The target is a cupin type-2 domain-containing protein from Actinomycetes, possibly one domain of it.

Target sequence: MSEQVDQLSAPAKVAACDVVPNRRRGGDIRVVLSPKTVASTSGFMGTLTLAPGEYVAEHYHPYSEEFLYVVRGRLTARIEGAQTIELAAGEGLMVPKGLRHRVWNDGDEETHAVFHLSPLAPRPDLGHVDTEPLPQSGIAEPVPDVGGPR

Starting minibinder: MLTKEERREEVKEAFKKYLDENGIYGPDKKEAAKKFKEFLKSYGKVQEKEALEIFDDFWDDFYTI

Co-folded model of the target and the binder:
Amino acid sequence: MSEQVDQLSAPAKVAACDVVPNRRRGGDIRVVLSPKTVASTSGFMGTLTLAPGEYVAEHYHPYSEEFLYVVRGRLTARIEGAQTIELAAGEGLMVPKGLRHRVWNDGDEETHAVFHLSPLAPRPDLGHVDTEPLPQSGIAEPVPDVGGPR
Amino acid sequence: MLTKEERREEVKEAFKKYLDENGIYGPDKKEAAKKFKEFLKSYGKVQEKEALEIFDDFWDDFYTI
């Protein structure tokens, strides 16, 4: 019997607490539902947690729209190095394909957000392009004004 | 002398180049793993455990926010 999950497989549940966080690009990023975890074919979804002052390094997605929704705290995004957009809890942002964005927590409390990207890039490495050096050792440097220009 | 992390990044970049040069766009994870093993045969010595870790890291690193 093939271990491959057929396209008609049953629903799959994954808890964020069972996902190892990825901190290479900043914050606590957990890709909860993805081709890796549930054999999804249309996109992926996960959580972002940022302590005060933490950020996610600037990047863009050539093939996917990114949907962000802030569950708690606040999140600030800078688009293409210019436009700044602030999000409070209960607000969402869609970042079109190809637009560089950098997000950070310039509030006093932890930020928790959900992200979803679709469609999938034809290959994972084509779907995410870093445009800022990655944080060293997973530790974000303090930024007095949080999210200033690179 | 490269650090362990720098070497792992070098391998991932070389694999991306291998996929591009061979016109491989859109493999599923199982097919990509087969291509990674093929790539390693020409790339050089990497221990099996390290190779699996590098491939998994490659696959996870780009499905992200």

Every structure here is computed, and every verdict on binding comes from a prediction rather than a measurement.

Would E50S/F62H/I65L change how strongly the starting binder holds the target? Its E50 has no steady contact, and F62 rests on target P124 and D125. The terminal I65 sits among target I29, L48, L68 and F115, its backbone hydrogen-bonded to H59 and H128.

Prediction: Yes, it binds more strongly and becomes the parent sequence, the best so far and the basis of the next step. S50 stays uninvolved, H62 keeps the same partners, and L65 keeps all but L68. Polar histidine may suit the acidic D125, but no substitution can be credited separately.

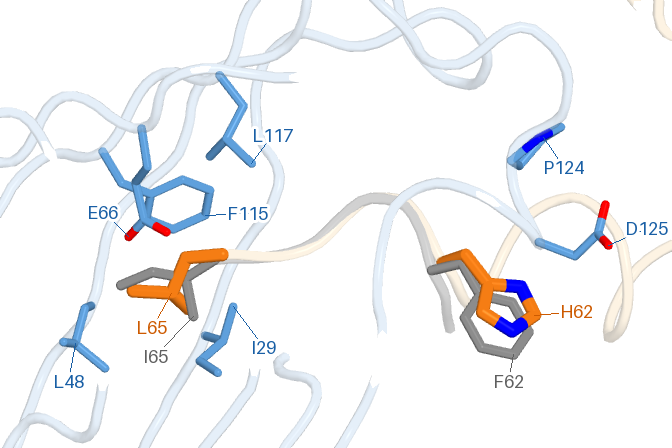
I65L and F62H near target I29, L48, F115, P124 and D125, with old side chains gray, new ones orange and target residues blue. The close-ups each come from a single predicted structure, whose polar contacts are dashed; the text follows the consensus of the predictions, so the two can differ.

True or false: I24Y weakens binding. The binder's I24, in a loop, hydrogen-bonds to target R123 through its backbone.

Prediction: False, it strengthens binding and is kept. Y24 both packs against and hydrogen-bonds to R123, and the binder shifts. Its L19, D20 and Y25 lose their contacts, while D28 forms a salt bridge with R123 and K35 bonds to the target backbone at D125 and H128. The gain may owe more to this new pose than to tyrosine itself.

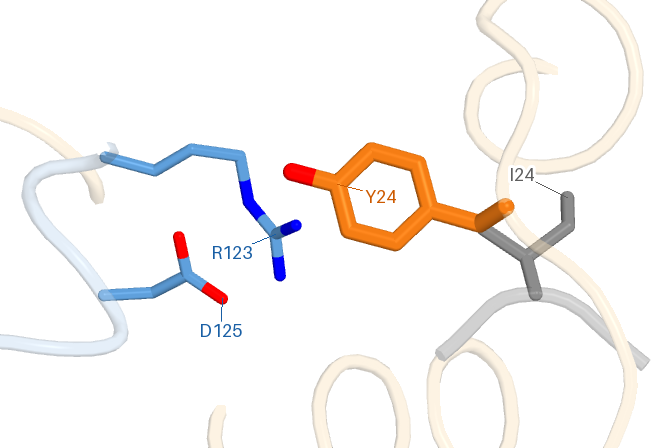
I24Y beside target R123 and D125, with the old binder laid onto the new pose.

Might the D60W variant be expected to bind more poorly? D60, in the binder's third helix, lies against target K36 and forms a salt bridge with it.

Prediction: No, binding should be similar, and the parent sequence stays. W60 gives up the salt bridge but still leans on K36, suggesting that the charge pair is dispensable here.

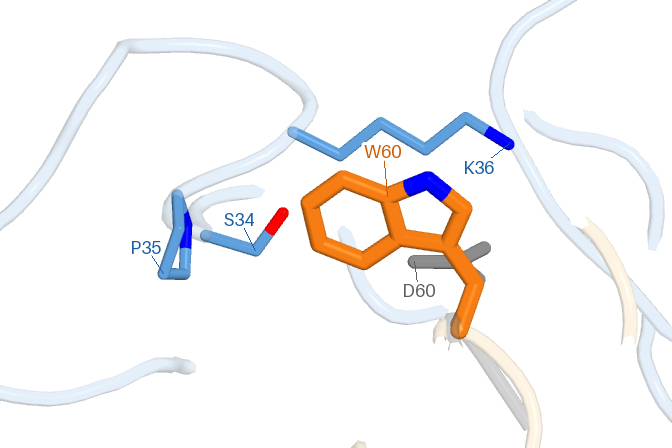
D60W beside target S34, P35 and K36.

Would K17E/Y24I/S42D tighten or loosen the grip? The binder's K17 has no lasting partner, Y24 packs and bonds with target R123, and S42, in the second helix, hydrogen-bonds to target R24.

Prediction: Loosen it, so the variant is set aside. I24 keeps only a backbone bond to R123, and neither E17 nor D42 holds a contact. The pose shifts, costing the binder its D28 and K35 links and bringing its K16 near target D125 but also the like-charged R123. That rearrangement may explain the decline.

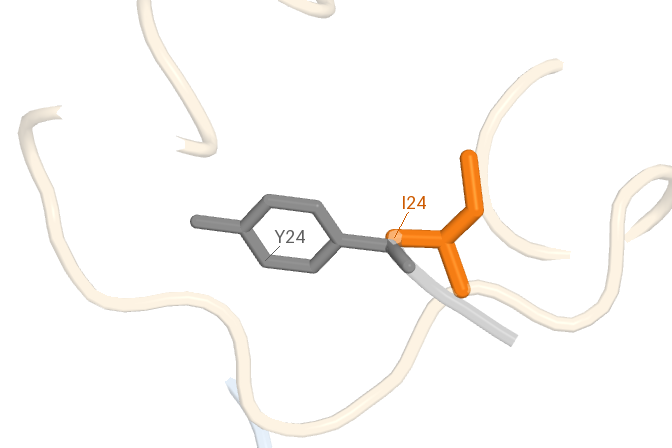
Y24I, with the old binder laid onto the new pose and no target residue close enough to draw.

If the Y24E/F39I/T64G variant were made, would it lose grip? The binder's Y24 engages target R123, F39 rests on target R24, and T64 lies against target H128.

Prediction: Yes, its grip would loosen greatly, and it is dropped. The binder can no longer be placed reliably, so new contacts are unknown. Removing two aromatic rings and making the tail more flexible could each contribute.

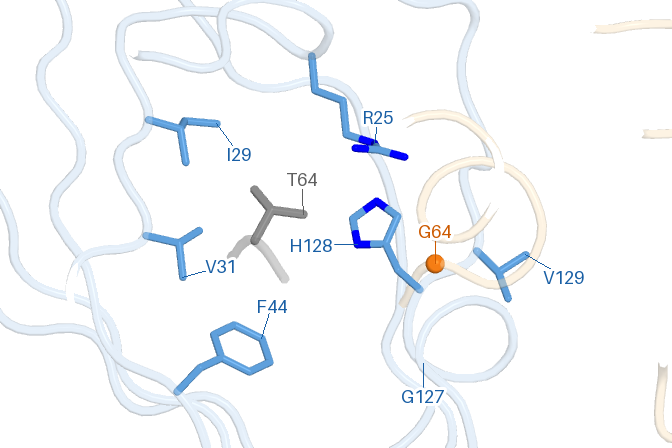
T64G near target R25, V31 and H128, with the variant laid onto the earlier design's pose.

Can the W59L variant out-bind the parent sequence? W59, in the binder's third helix, covers target P124 and D125.

Prediction: Yes, it can, and it takes over as the parent sequence. L59 touches the same two residues, and the binder's Y24 now also packs and bonds with D125. Leucine seems large enough to cover the proline, and may let its neighbors settle closer.

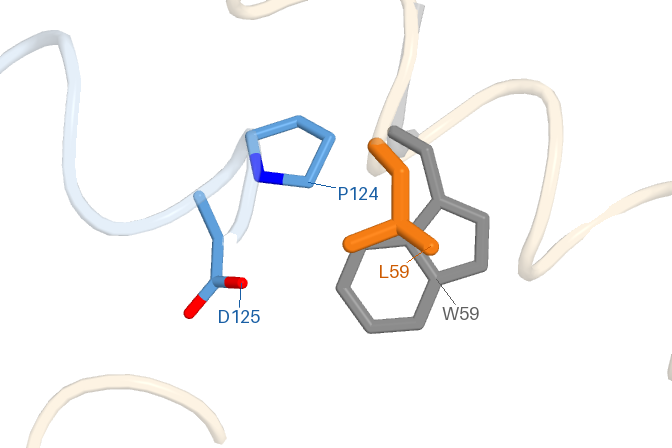
W59L against target P124 and D125.

Would D56N/L59I/Y63A leave the binder binding any differently? Its D56 has no steady partner, L59 rests on target P124 and D125, and Y63 nestles among target V31, P35, F44 and P124.

Prediction: Yes, far more weakly, with no dependable pose, and the parent sequence stands. Alanine cannot fill the hydrophobic patch that the tyrosine ring covers. That is a plausible cause, although isoleucine's poorer fit to a helix could add to it.

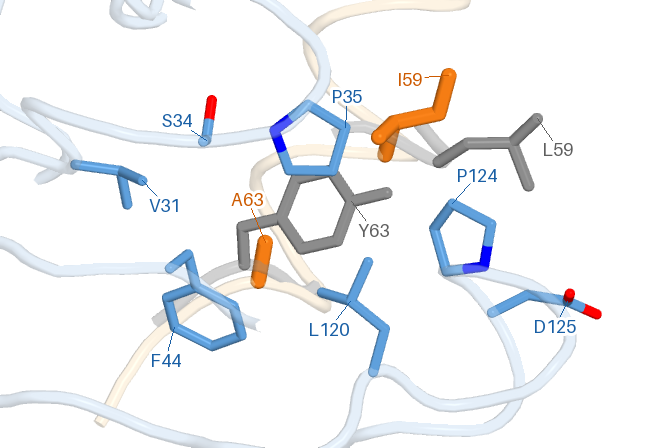
Y63A and L59I near target V31, P35, F44, P124 and D125.

True or false: K41A/Y63W/L65G makes a weaker binder. Its K41 grazes target P142, Y63 fills the patch around target F44, and L65 packs with target I29, L48 and F115.

Prediction: True, so it is not kept. A41 still grazes P142, and W63 stays on the patch, exchanging V31 for L120. G65 makes backbone bonds to target H59, H61 and H101 but has no side chain to pack. The emptied hydrophobic pocket is a likely cost, though the substitutions are not separated.

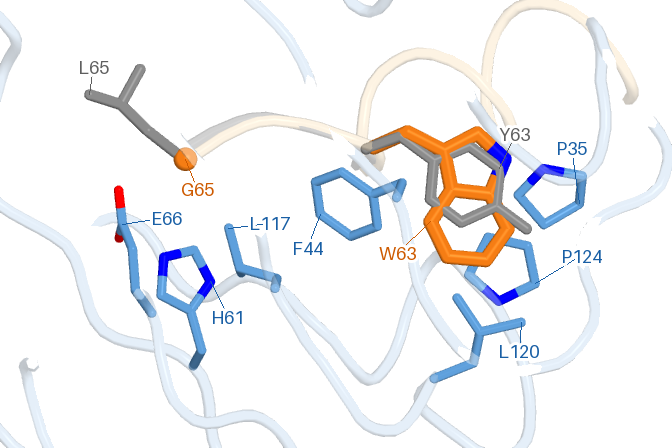
L65G and Y63W near target P35, F44, H61, L117, L120 and P124.

Might Y24F be expected to bind more poorly? The binder's Y24 now packs and hydrogen-bonds with both R123 and D125 of the target.

Prediction: Yes, poorer binding is expected, and the parent sequence remains. F24 still lies against R123 but loses both hydrogen bonds and the contact with D125. If the residue here is aromatic, it seems to need a hydroxyl to suit these charged neighbors.

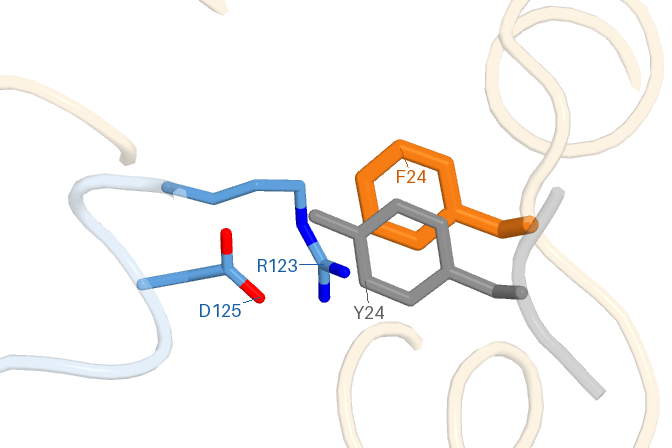
Y24F beside target R123 and D125.

Would Y24I, on its own, tighten or loosen the grip? It removes the same binder tyrosine from its contacts with target R123 and D125.

Prediction: Tighten it, and I24 is carried forward. Like phenylalanine, isoleucine only packs against R123, so the contacts do not explain the gain. The hydrogen bonds appear dispensable, and the earlier advantage of tyrosine may have depended on a background that still contained W59.

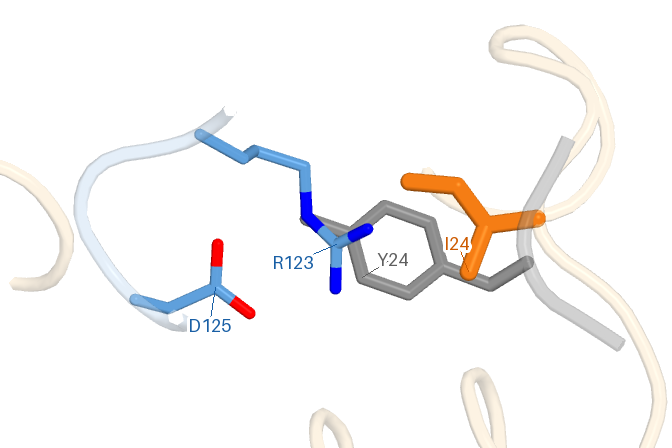
Y24I beside target R123 and D125.

If the S42D variant were made, would it lose grip? The binder's S42 hydrogen-bonds to target R24.

Prediction: Yes, its grip would loosen, so serine stays. D42 does not pair with R24 and only brushes target S137, G138 and I139. The binder's Y18 gains bonds to R123 and D125, but L59 leaves D125 and T64 leaves R25. Trading a hydrogen bond for an unpaired charge probably hurts.

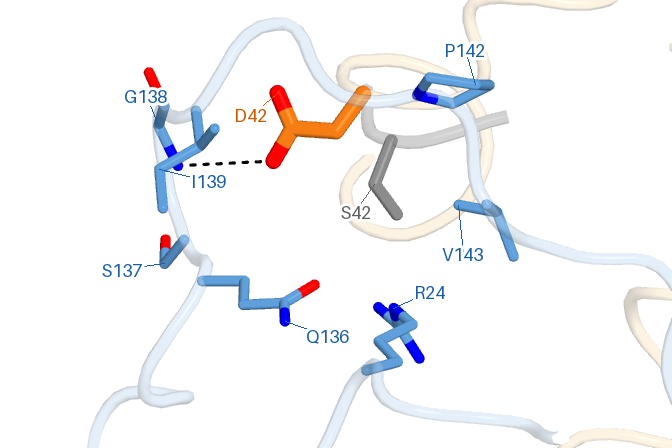
S42D near target R24, S137, G138 and I139.

Can K49R/F58W/L65I out-bind the parent sequence? The binder's K49 just reaches target D145, F58 lies on target D125, and L65 fills the pocket of target I29, L48 and F115.

Prediction: No, it falls far short and is discarded. R49 holds no contact, W58 stays on D125, and I65 adds V56 while moving a backbone bond from H128 to H61. The binder's Y18 gains contacts with R123 and D125, whereas K45 leaves P144 and L59 leaves D125. These exchanges do not readily explain so large a drop.

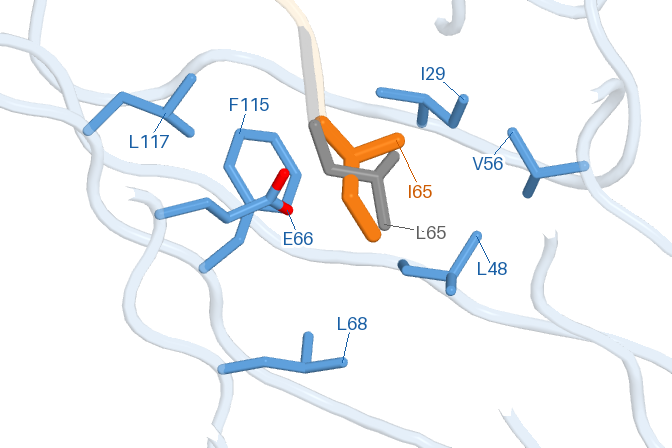
L65I among target I29, L48, V56, L68 and F115.

Would Y63G alone change how the binder holds the target? Y63 sits against target V31, P35, F44 and P124.

Prediction: Yes, it binds far more weakly and is rejected. No trustworthy pose remains. This single substitution points to the tyrosine as an anchor, since glycine leaves the patch bare and also makes the tail more flexible.

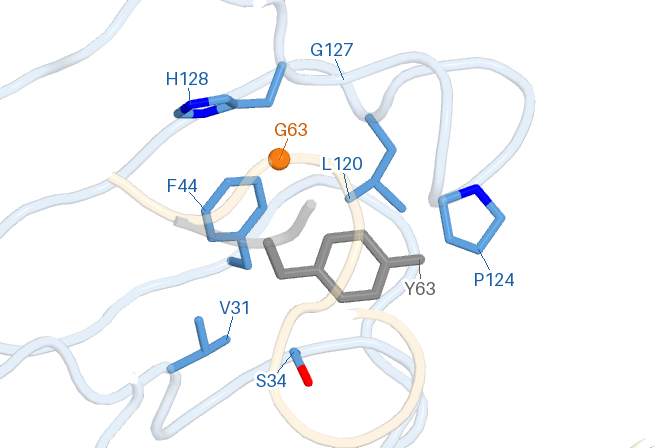
Y63G near target V31, F44, L120 and P124.

True or false: P27E/S42D/D60N weakens binding. The binder's P27 has no steady contact at this stage, S42 hydrogen-bonds to target R24, and D60 pairs with target K36.

Prediction: False, binding strengthens, and this becomes the parent sequence. E27 stays free of the target, and N60 rests on K36 without a salt bridge. This time D42 packs against R24 and forms a salt bridge with it. The accompanying substitutions may help the aspartate reach its partner, though how is unclear.

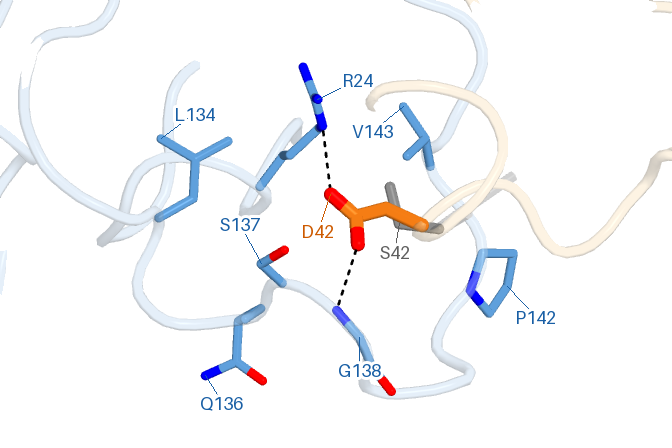
S42D near target R24, L134, Q136 and V143.

Might the A32D variant be expected to bind more poorly? A32, in the binder's second helix, lightly touches target R123 and D125.

Prediction: Yes, much poorer binding is expected, and alanine is retained. D32 forms a salt bridge with R123, but the binder's D28 loses its own, and the new charge sits close to target D125. Repulsion with no net gain in salt bridges probably outweighs new contacts from binder F39 and D61 to target V146.

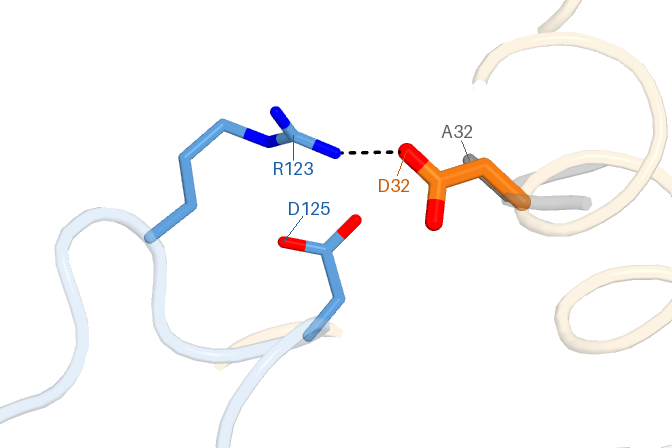
A32D beside target R123 and D125.

Would K45M tighten or loosen the grip? K45, in a binder loop, makes no steady contact with the target.

Prediction: Loosen it, by a wide margin, so lysine stays. M45 only skims target V143, and the contacts offer no explanation. The lysine may matter through its charge or through the shape of the loop.

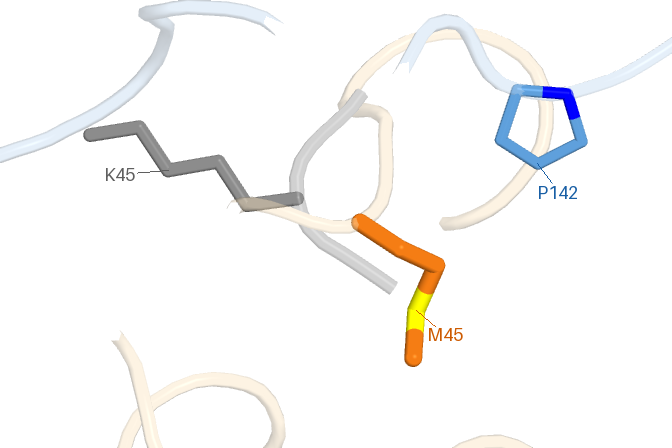
K45M near target P142.

If the D42S variant were made, would it lose grip? The binder's D42 now packs and forms a salt bridge with target R24.

Prediction: Yes, its grip would loosen, and D42 is kept. S42 offers R24 just a hydrogen bond. The binder's Y18 picks up R123 and D125, while L59 loses D125 and Y63 loses V31. Aspartate thus appears better than serine when it reaches R24, and worse when it does not.

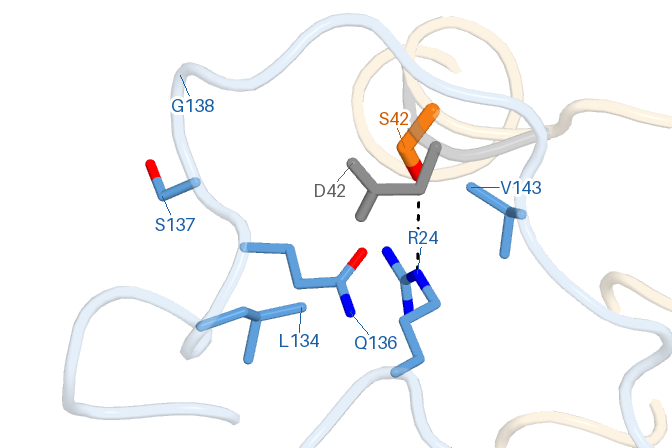
D42S near target R24, L134, Q136 and V143.

Can the Y63N variant out-bind the parent sequence? The binder's Y63 still spans target V31, P35, F44 and P124.

Prediction: No, it falls well short and is dropped. N63 touches only F44, and the pose shifts. Binder D61 gains packing on R24, but D28 loses its salt bridge to R123 and L59 leaves D125. A small polar side chain seems unable to replace the ring on this hydrophobic surface.

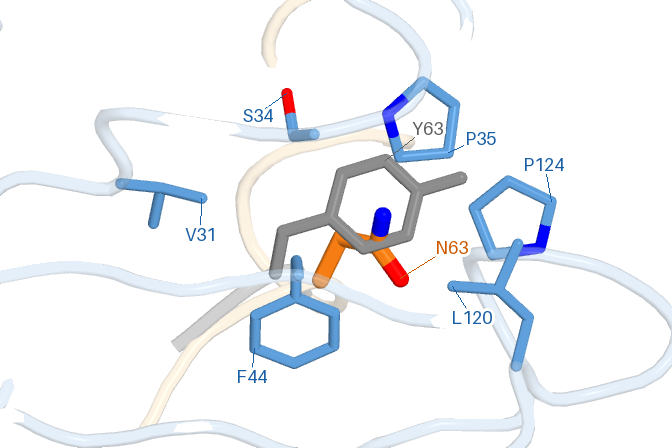
Y63N near target V31, P35, F44, L120 and P124.

The best design overall comes from the P27E/S42D/D60N step. It also carries E50S/W59L/F62H/I65L, has a confidently modelled interface, and is predicted to bind far better than the starting binder.

Final sequence: MLTKEERREEVKEAFKKYLDENGIYGEDKKEAAKKFKEFLKDYGKVQEKSALEIFDDFLNDHYTL

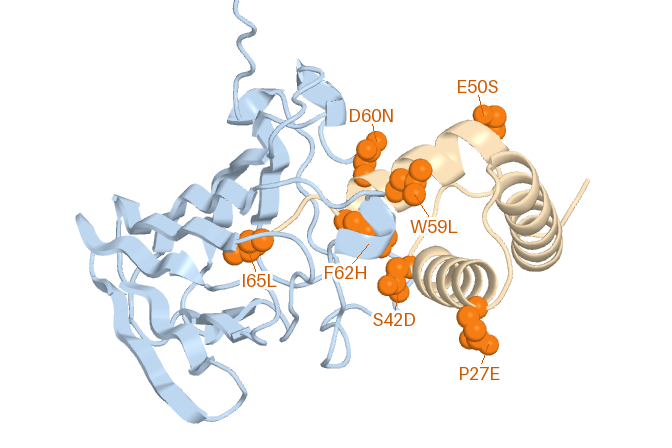
The whole final complex, with the target pale blue, the binder pale orange and side chains that differ from the start as orange spheres.

What does this target want from a binder? The predictions favor a tail anchored by an aromatic ring at 63, on target V31, P35, F44 and P124. They also appear to favor leucine at 65, which packs with target I29, L48, V56 and F115 while its backbone bonds to H59 and H128. On target P124 and D125, leucine is preferred to tryptophan at binder position 59, with F58 and H62 alongside.

Around these anchors, the favored design pairs acids with target arginines: D28 with R123, D61 with R24 and R25, and D42 with R24, the last helpful only where the salt bridge forms. Its K35 bonds to the target backbone, and F39 rests on R24. Position 24 packs against R123, with isoleucine preferred in the L59 background, and position 60 needs no charge. The predictions argue against small residues at 63, phenylalanine at 24, an acid at 32 beside target D125, and methionine in place of K45.